Antibody Fv mutations against a bacterial Ycf48/Hcf136-like protein

The target is a bacterial protein annotated as containing a photosystem II assembly factor Ycf48/Hcf136-like domain, and the sequence here may be just one domain of it. The site consists of strands, loops and a short helical stretch, rich in serine, asparagine and basic residues.

Target sequence: MGQMINRGKEMIRISPKQPNKIEYSTNGGRSWNTRSSSSSYGDFSDLTENGKEILGTTSKGLYYSTNDGRSWNKRS

Starting Fv: VH: QITLKESGPTLVKPTQTLTLTCTFSGFSDSEDGVQDSWIRQPPGKALEWLALIFDIGHSSNNPSLKSRLTVTKDTSKNQVVLTMTNMDPVDTATYYCARELFDDFSDYWGQGTLVTVSS VL: DIQMTQSPSSLSTSVGDRVTITCRASQGDEVELAWYQQKPGKAPKLLIYENGKLASGVASRFSGSGSGTDFTFTISSLQPEDVATYFCQQNTDNVYTFGQGTKLEIK

Predicted structure:
Amino acid sequence: MGQMINRGKEMIRISPKQPNKIEYSTNGGRSWNTRSSSSSYGDFSDLTENGKEILGTTSKGLYYSTNDGRSWNKRS
Amino acid sequence: QITLKESGPTLVKPTQTLTLTCTFSGFSDSEDGVQDSWIRQPPGKALEWLALIFDIGHSSNNPSLKSRLTVTKDTSKNQVVLTMTNMDPVDTATYYCARELFDDFSDYWGQGTLVTVSS
Amino acid sequence: DIQMTQSPSSLSTSVGDRVTITCRASQGDEVELAWYQQKPGKAPKLLIYENGKLASGVASRFSGSGSGTDFTFTISSLQPEDVATYFCQQNTDNVYTFGQGTKLEIK
């Protein structure tokens, strides 16, 4: 599984330097802006598309986002 | 009630170090999923971004001011602190803190504090 | 280091008129742009983010468009409460740059 996914015009990735940060790029990965940054989710290790949502595997469990990675909820 | 309040000295002499504190109140999960920023505006002039900091301690500084700026965050006090060294009269400005929530891009600004740098 | 050139620097027009303000980035090939409104004596307020997305609670007469390095902000029908200074802001690699601002007045 990858640390990066494509969603529409954006690439979305786990930050290589800070694994609790999700970043996005609108220019093919030449620059990256922060999409979310929170200690509450734990450290991300995998991002996977799941229909309209993104699944994030973290040190605290499986999370999902319905808003392109801006916020995450734990999958019970 | 959500508020941001800038506090610190309003008069600073050239070469001194400025320290400003932003205190956040009324946020339900105050440091989580946010980006905090410092912005200044000289009287009658454009806004100038200074720095930002995330809840995980990562920060980014305006490269034109690079070594003069330090931003730290104290989540236990709901505070973000800006330190700016070697102040000069051209640094006279209103200094704002701001918070943006990643979830919905809500933005909140303090009312600003005017800092005058003169001998 | 990306500079934002905003034009015009000031604009005076009538209620009901269409207002257009432009911003250009000095370099970079795809910056992310926001637009802010600042009324006299107040802190700025976000109107448009990610080039053209309307911020929560912002009136639909405000819009943004453009991509790459050239961007346009529009007020479709100017209202009296829109008297303010407008700033564009780019974000690249978590470094932000504001334009010089456009002061908007009503004739």

All structures and binding outcomes here come from computation rather than measurement. Numbering runs sequentially along each chain, not by an antibody scheme. Binder residues are labelled heavy or light, and each mutant is made from and compared with the incumbent, the best design so far.

1. Light Asp29→Phe replaces a CDR-L1 residue that forms a salt bridge with target Arg30. The mutation is predicted to be beneficial and is carried forward. The ring lies against Arg30, and the backbone of light Glu30 gains a hydrogen bond to target Asn27. Arginine offers a flat guanidinium and an aliphatic stem, and covering them may be worth more than the ion pair.

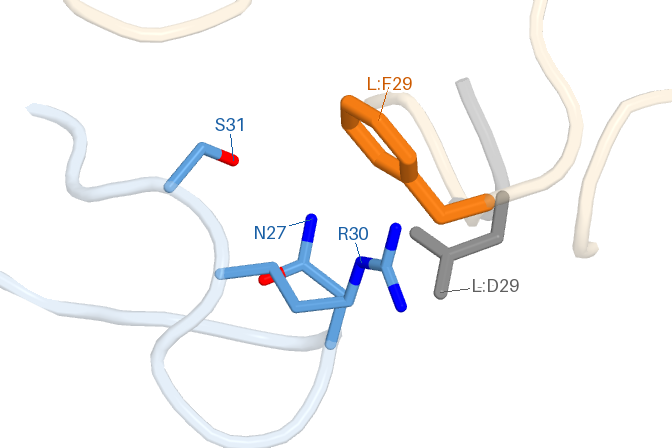
Light Asp29→Phe, with the old side chain gray, the new one orange, and target Asn27, Arg30 and Ser31 blue. Dashes in these pictures mark polar contacts in a single prediction; the text follows the consensus of the predictions, so the two can differ.

2. Light Asn94→Asp, in CDR-L3, alters a residue that hydrogen bonds to target Thr34 at both backbone and side chain. The modelled interface improves, making this the incumbent. Aspartate keeps those bonds and adds a salt bridge to target Lys21, so the likely advantage is a complementary charge in the same shape. Elsewhere, heavy Ile56 picks up contact with target Ser39, and heavy Phe105 with target Arg70.

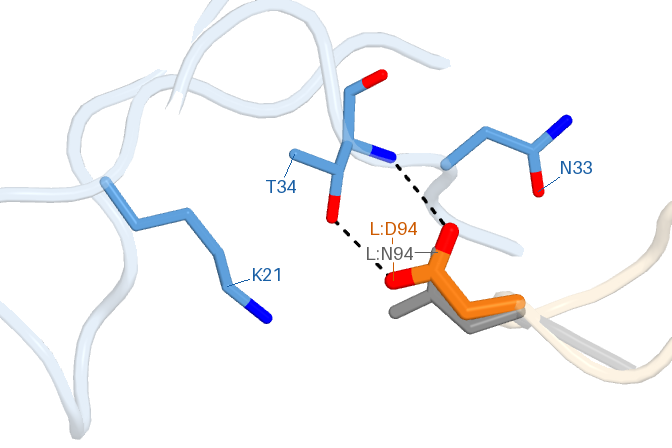
Light Asn94→Asp beside target Lys21, Asn33 and Thr34.

3. Light Asp94→Glu lengthens the side chain engaging target Lys21 and Thr34. This is predicted to destabilize the complex severely, so aspartate stays. The mutant cannot be placed reliably on the target. Since the charge is unchanged, the extra methylene probably moves the carboxylate out of register with Thr34.

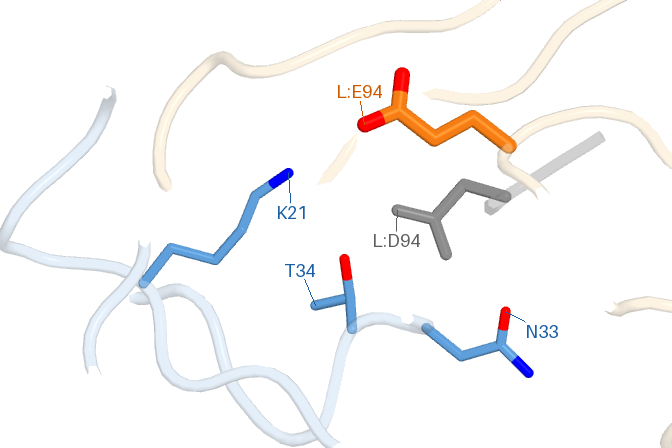
Light Asp94→Glu overlaid on the earlier pose, with target Lys21, Asn33 and Thr34.

4. Light Asp94→Ser puts a small hydroxyl in place of the carboxylate that meets target Lys21 and Thr34. Affinity is expected to fall sharply, and the mutant is dropped. No dependable binding geometry emerges. Serine can hydrogen bond, but it lacks the charge and may be too short to reach the same partners.

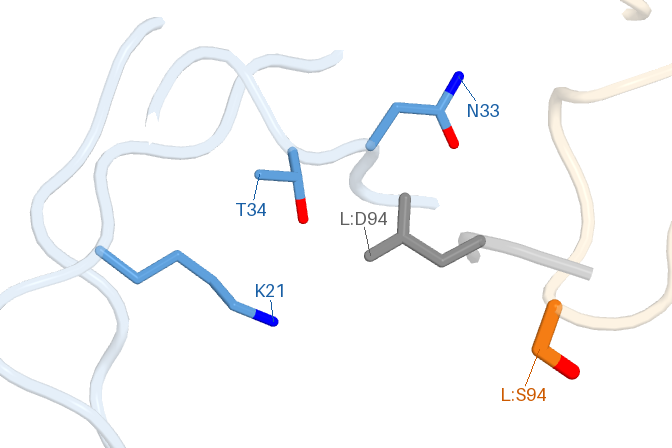
Light Asp94→Ser superimposed on the earlier pose, near target Lys21, Asn33 and Thr34.

5. Light Phe29→His exchanges the ring resting against target Arg30 for another aromatic. The prediction is strongly deleterious, and phenylalanine remains. The bound arrangement is uncertain, but a smaller, more polar imidazole plausibly makes a poorer cover for the arginine.

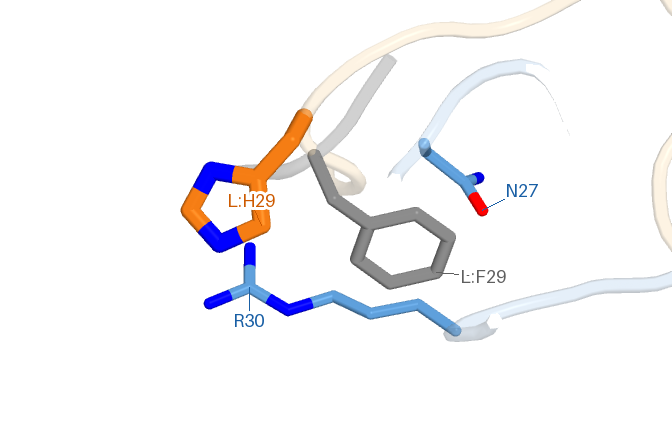
Light Phe29→His laid over the earlier pose, with target Asn27 and Arg30.

6. Heavy Asp32→Lys reverses a CDR-H1 charge that, in the incumbent, only grazes target Ser38, Ser40, Tyr41, Ser71 and Trp72. It is predicted to stabilize the complex and is kept. The lysine lies along target Ser71, hydrogen bonds to target Asn73 and makes a backbone hydrogen bond to target Tyr41, although heavy Phe105 loses contact with target Arg70. No salt bridge appears, so reach may matter more than charge.

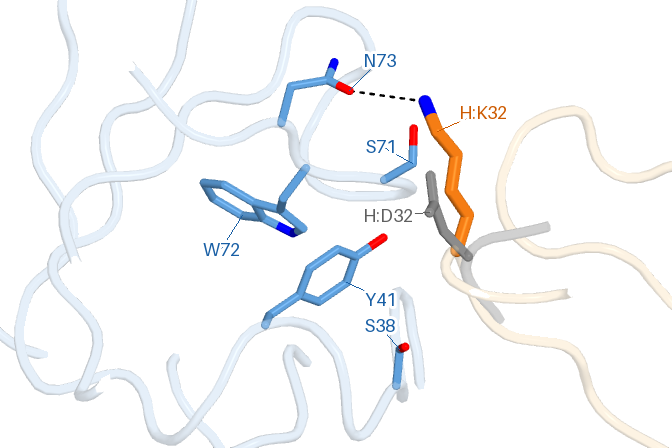
Heavy Asp32→Lys among target Ser38, Tyr41, Ser71, Trp72 and Asn73.

7. Light Phe29→Ser puts a small polar residue where the ring meets target Arg30. The modelled interface deteriorates badly, leaving the incumbent in place. There is no trustworthy structure to inspect, but serine presumably offers the arginine too little nonpolar surface.

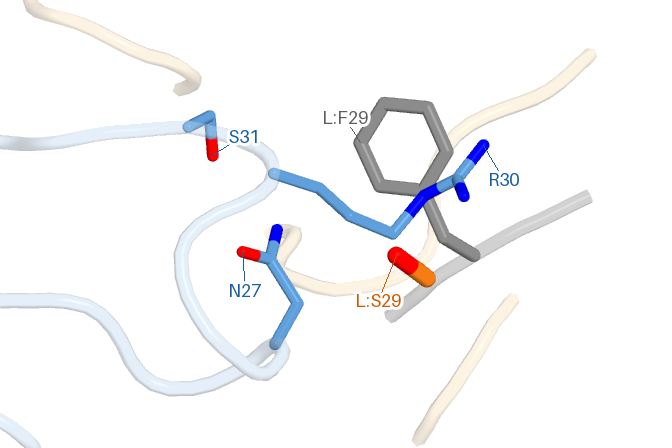
Light Phe29→Ser overlaid on the earlier pose, with target Asn27, Arg30 and Ser31.

8. Heavy Phe102→Tyr adds a hydroxyl to the CDR-H3 ring lying across target Thr34, Arg35, Ser36 and Ser37. The change is predicted to be neutral and is not adopted. Tyrosine covers the same stretch of strand, which likely explains the tie. Heavy Phe105 regains target Arg70, while heavy Ile56 leaves target Ser38, and heavy Lys32 and Asp103 lose their backbone hydrogen bonds to target Tyr41 and Asn67, respectively.

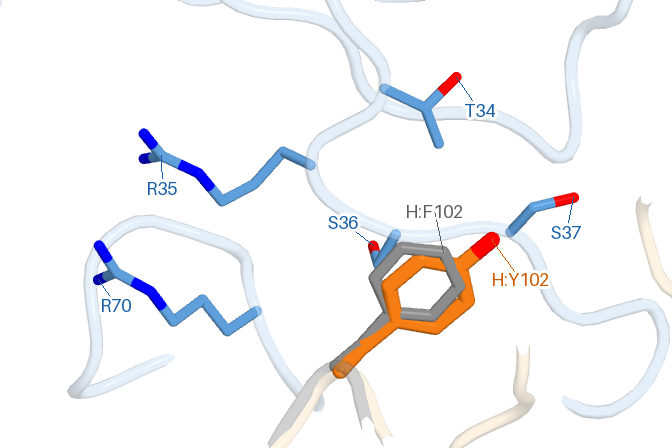
Heavy Phe102→Tyr with target Thr34 through Ser37 and Arg70.

9. Light Phe29→Asn substitutes an amide for the ring on target Arg30. It is expected to reduce affinity greatly and is discarded. Asparagine makes no persistent target contact, light Glu30 loses its backbone bond to target Asn27, and heavy Ile56 comes away from target Asn20 and Ser38. Together with aspartate, histidine and serine, this suggests the position needs hydrophobic bulk.

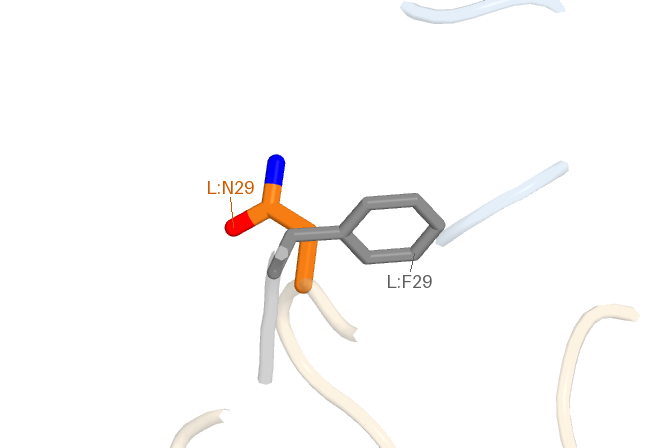
Light Phe29→Asn, with the old binder laid onto the new pose and no target residue near enough to draw.

10. Light Glu32→Thr shortens a CDR-L1 residue that leans on and hydrogen bonds to target Tyr24. Enhanced affinity is expected, and this mutant becomes the incumbent. Threonine hydrogen bonds to target Asn33 instead, and light Glu50 gains a salt bridge to target Arg35. A compact, neutral residue may fit the strand better and leave that ion pair freer to form.

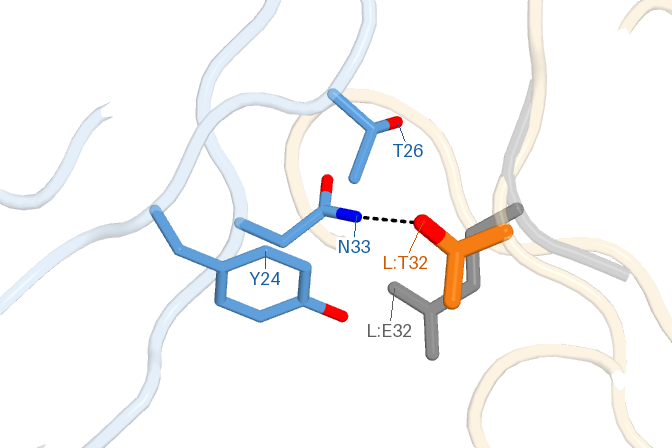
Light Glu32→Thr near target Tyr24, Thr26 and Asn33.

11. Heavy Gly33→Asn adds a side chain where CDR-H1 just brushes target Ser37 and Ser38. Marked destabilization of the complex is predicted, so glycine is retained. With no reliable placement, contacts cannot explain the result. There may be no room for a side chain, or the loop may need glycine's backbone freedom.

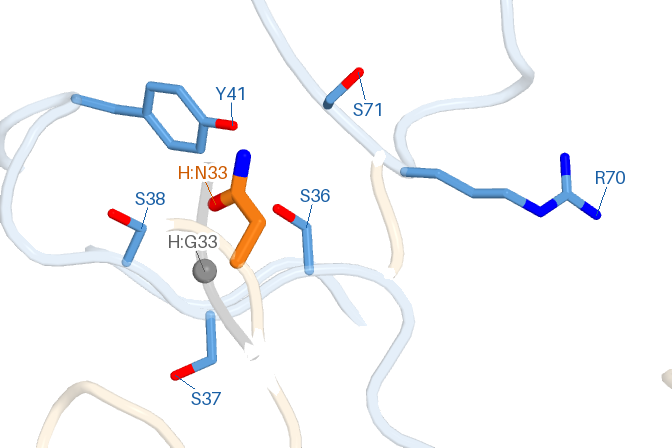
Heavy Gly33→Asn superimposed on the earlier pose, with target Ser36 through Ser38, Tyr41, Arg70 and Ser71.

12. Heavy Lys32→Asp restores the starting residue where lysine now touches target Ser71 and hydrogen bonds with target Tyr41, Asn73 and the Trp72 backbone. The reversion is predicted to be deleterious, and lysine stays. Aspartate bonds only to target Ser40, and heavy Glu31 loses its backbone bonds to target Ser38 and Ser40. The shorter residue apparently cannot span the helical stretch and the neighbouring loop.

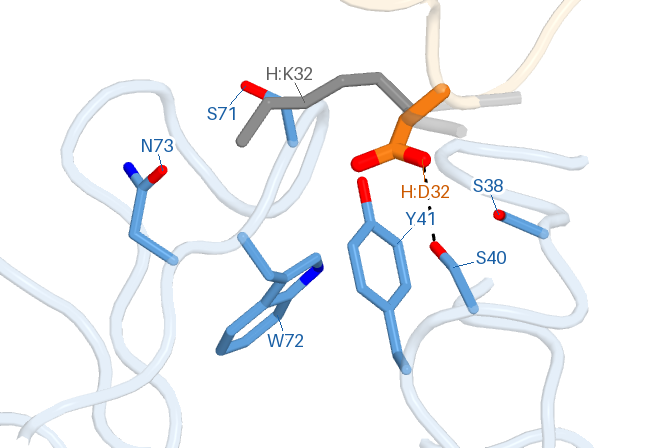
Heavy Lys32→Asp among target Ser38, Ser40, Tyr41, Ser71, Trp72 and Asn73.

13. Light Glu50→Ile replaces a CDR-L2 carboxylate that pairs with target Arg35 and Arg70 but also sits near the like charge of target Glu10. The modelled interface deteriorates sharply, and the incumbent stands. The mutant's position on the target is unresolved. Losing the salt bridges probably costs much more than relieving the repulsion saves.

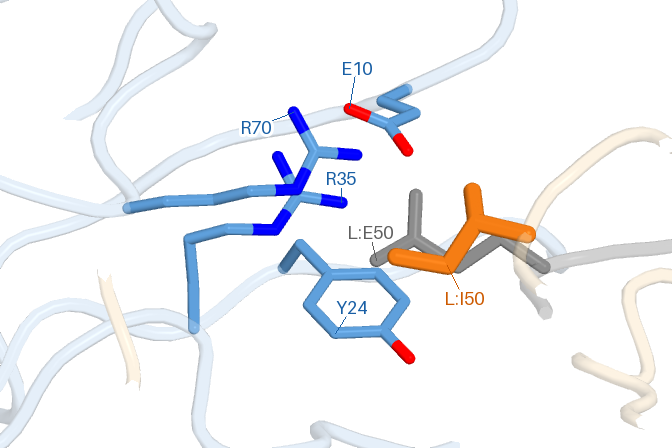
Light Glu50→Ile laid over the earlier pose, with target Glu10, Tyr24, Arg35 and Arg70.

14. Light Asp93→Asn neutralizes a CDR-L3 residue that sits against target Ser31, hydrogen bonds to the target Trp32 backbone and uses its own backbone to bond to target Asn33. This is predicted to be highly deleterious and is not kept. No convincing bound structure results. One possibility is that the target backbone needs a strong hydrogen bond acceptor here, and an amide is weaker than a carboxylate.

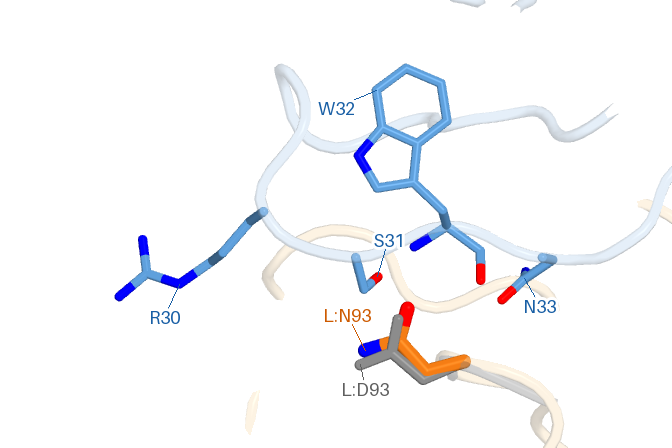
Light Asp93→Asn overlaid on the earlier pose, with target Arg30, Ser31, Trp32 and Asn33.

15. Light Tyr49→Phe removes the hydroxyl from a framework residue in marginal contact with target Arg70. Expected affinity is essentially unchanged, so tyrosine stays. Phenylalanine's contact is just as slight, suggesting that the hydroxyl contributes little.

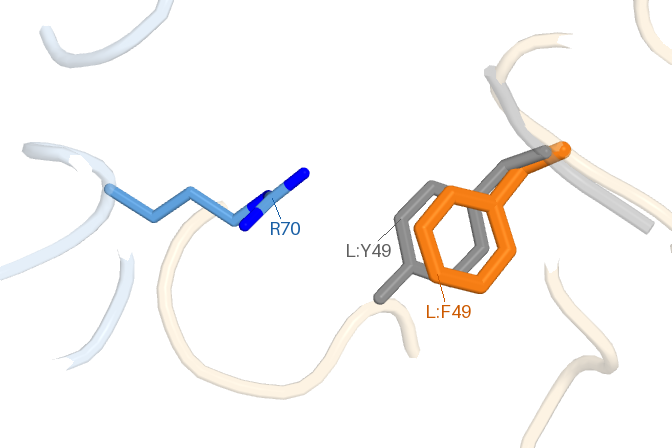
Light Tyr49→Phe beside target Arg70.

16. Heavy Phe54→Tyr modifies the CDR-H2 ring resting on target Thr34 and Ser37. The modelled interface is about as good as before, and the incumbent is retained. Tyrosine keeps those contacts, reaches target Lys21 and adds a hydrogen bond to Thr34. That bond may only repay the cost of stripping water from the hydroxyl.

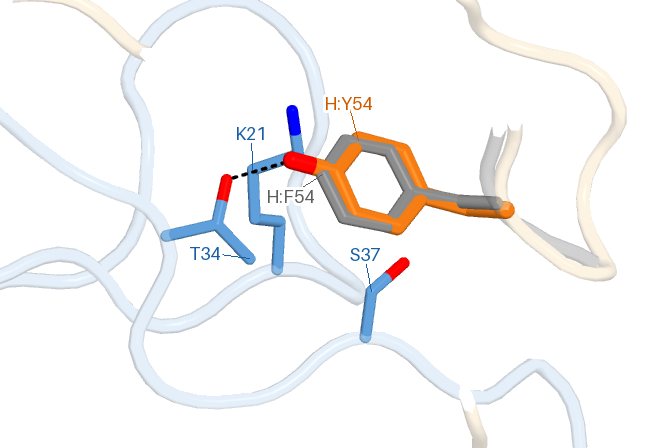
Heavy Phe54→Tyr with target Lys21, Thr34 and Ser37.

17. Heavy Phe102→Tyr again changes the ring over target Thr34 through Ser37, now with light Thr32 present. The prediction is neutral, and phenylalanine remains. Tyrosine touches the same residues, which suggests that the ring itself does the work.

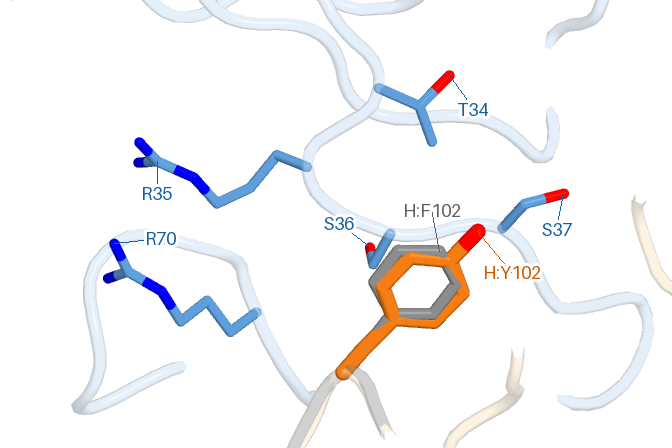
Heavy Phe102→Tyr beside target Thr34, Arg35, Ser36, Ser37 and Arg70.

18. Light Asp94→Leu replaces the aspartate, which in this incumbent hydrogen bonds to target Thr34 but no longer shows the salt bridge to target Lys21. A large reduction in affinity is expected, and the mutation is rejected. The model settles on no reliable arrangement. Leucine branches like aspartate, but its side chain cannot hydrogen bond and probably leaves Thr34 unsatisfied.

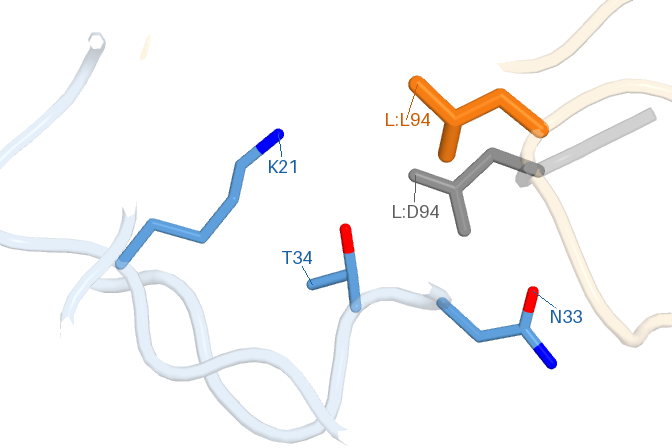
Light Asp94→Leu superimposed on the earlier pose, with target Lys21, Asn33 and Thr34.

The best design overall is mutant 10, which carries heavy Asp32→Lys with light Asp29→Phe, Glu32→Thr and Asn94→Asp. Its interface is modelled with confidence and is predicted to be far better than the starting one.

Final Fv: VH: QITLKESGPTLVKPTQTLTLTCTFSGFSDSEKGVQDSWIRQPPGKALEWLALIFDIGHSSNNPSLKSRLTVTKDTSKNQVVLTMTNMDPVDTATYYCARELFDDFSDYWGQGTLVTVSS VL: DIQMTQSPSSLSTSVGDRVTITCRASQGFEVTLAWYQQKPGKAPKLLIYENGKLASGVASRFSGSGSGTDFTFTISSLQPEDVATYFCQQNTDDVYTFGQGTKLEIK

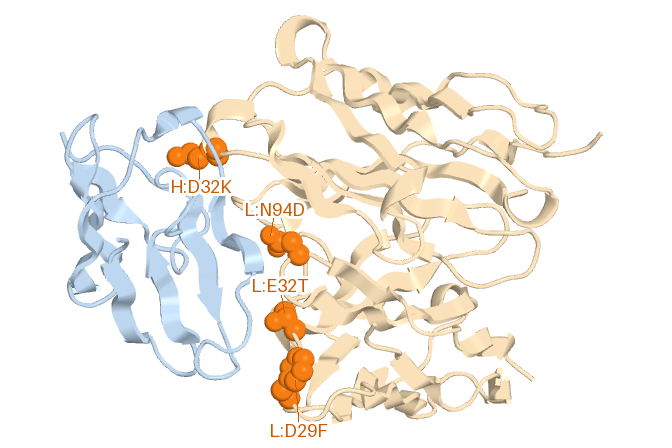
The whole final complex, with the target pale blue, the binder pale orange and side chains that differ from the start as orange spheres.

In the light chain, the predictions favor precisely placed carboxylates: light Asp93 and Asp94 along target Trp32 through Thr34, and light Glu50 paired with target Arg35 and Arg70. Acid is not preferred everywhere, however. Light 29 does best with a hydrophobic ring against target Arg30, and light 32 does better with a small, neutral threonine bonding to target Asn33.

In the heavy chain, they favor the long lysine at heavy 32, reaching target Ser71 through Asn73, and glycine at heavy 33. Rings at heavy 54 and 102 cover the target strand from Thr34 to Ser37, with phenylalanine and tyrosine serving about equally. Heavy Ile56, His58, Asp103 and Phe105 also make contact, but their preferences are untested.

The changes to avoid, on these predictions, are polar residues at light 29, added bulk at heavy 33, loss of the carboxylate at light 50 or 93, and departures from aspartate at light 94, where even glutamate fares badly.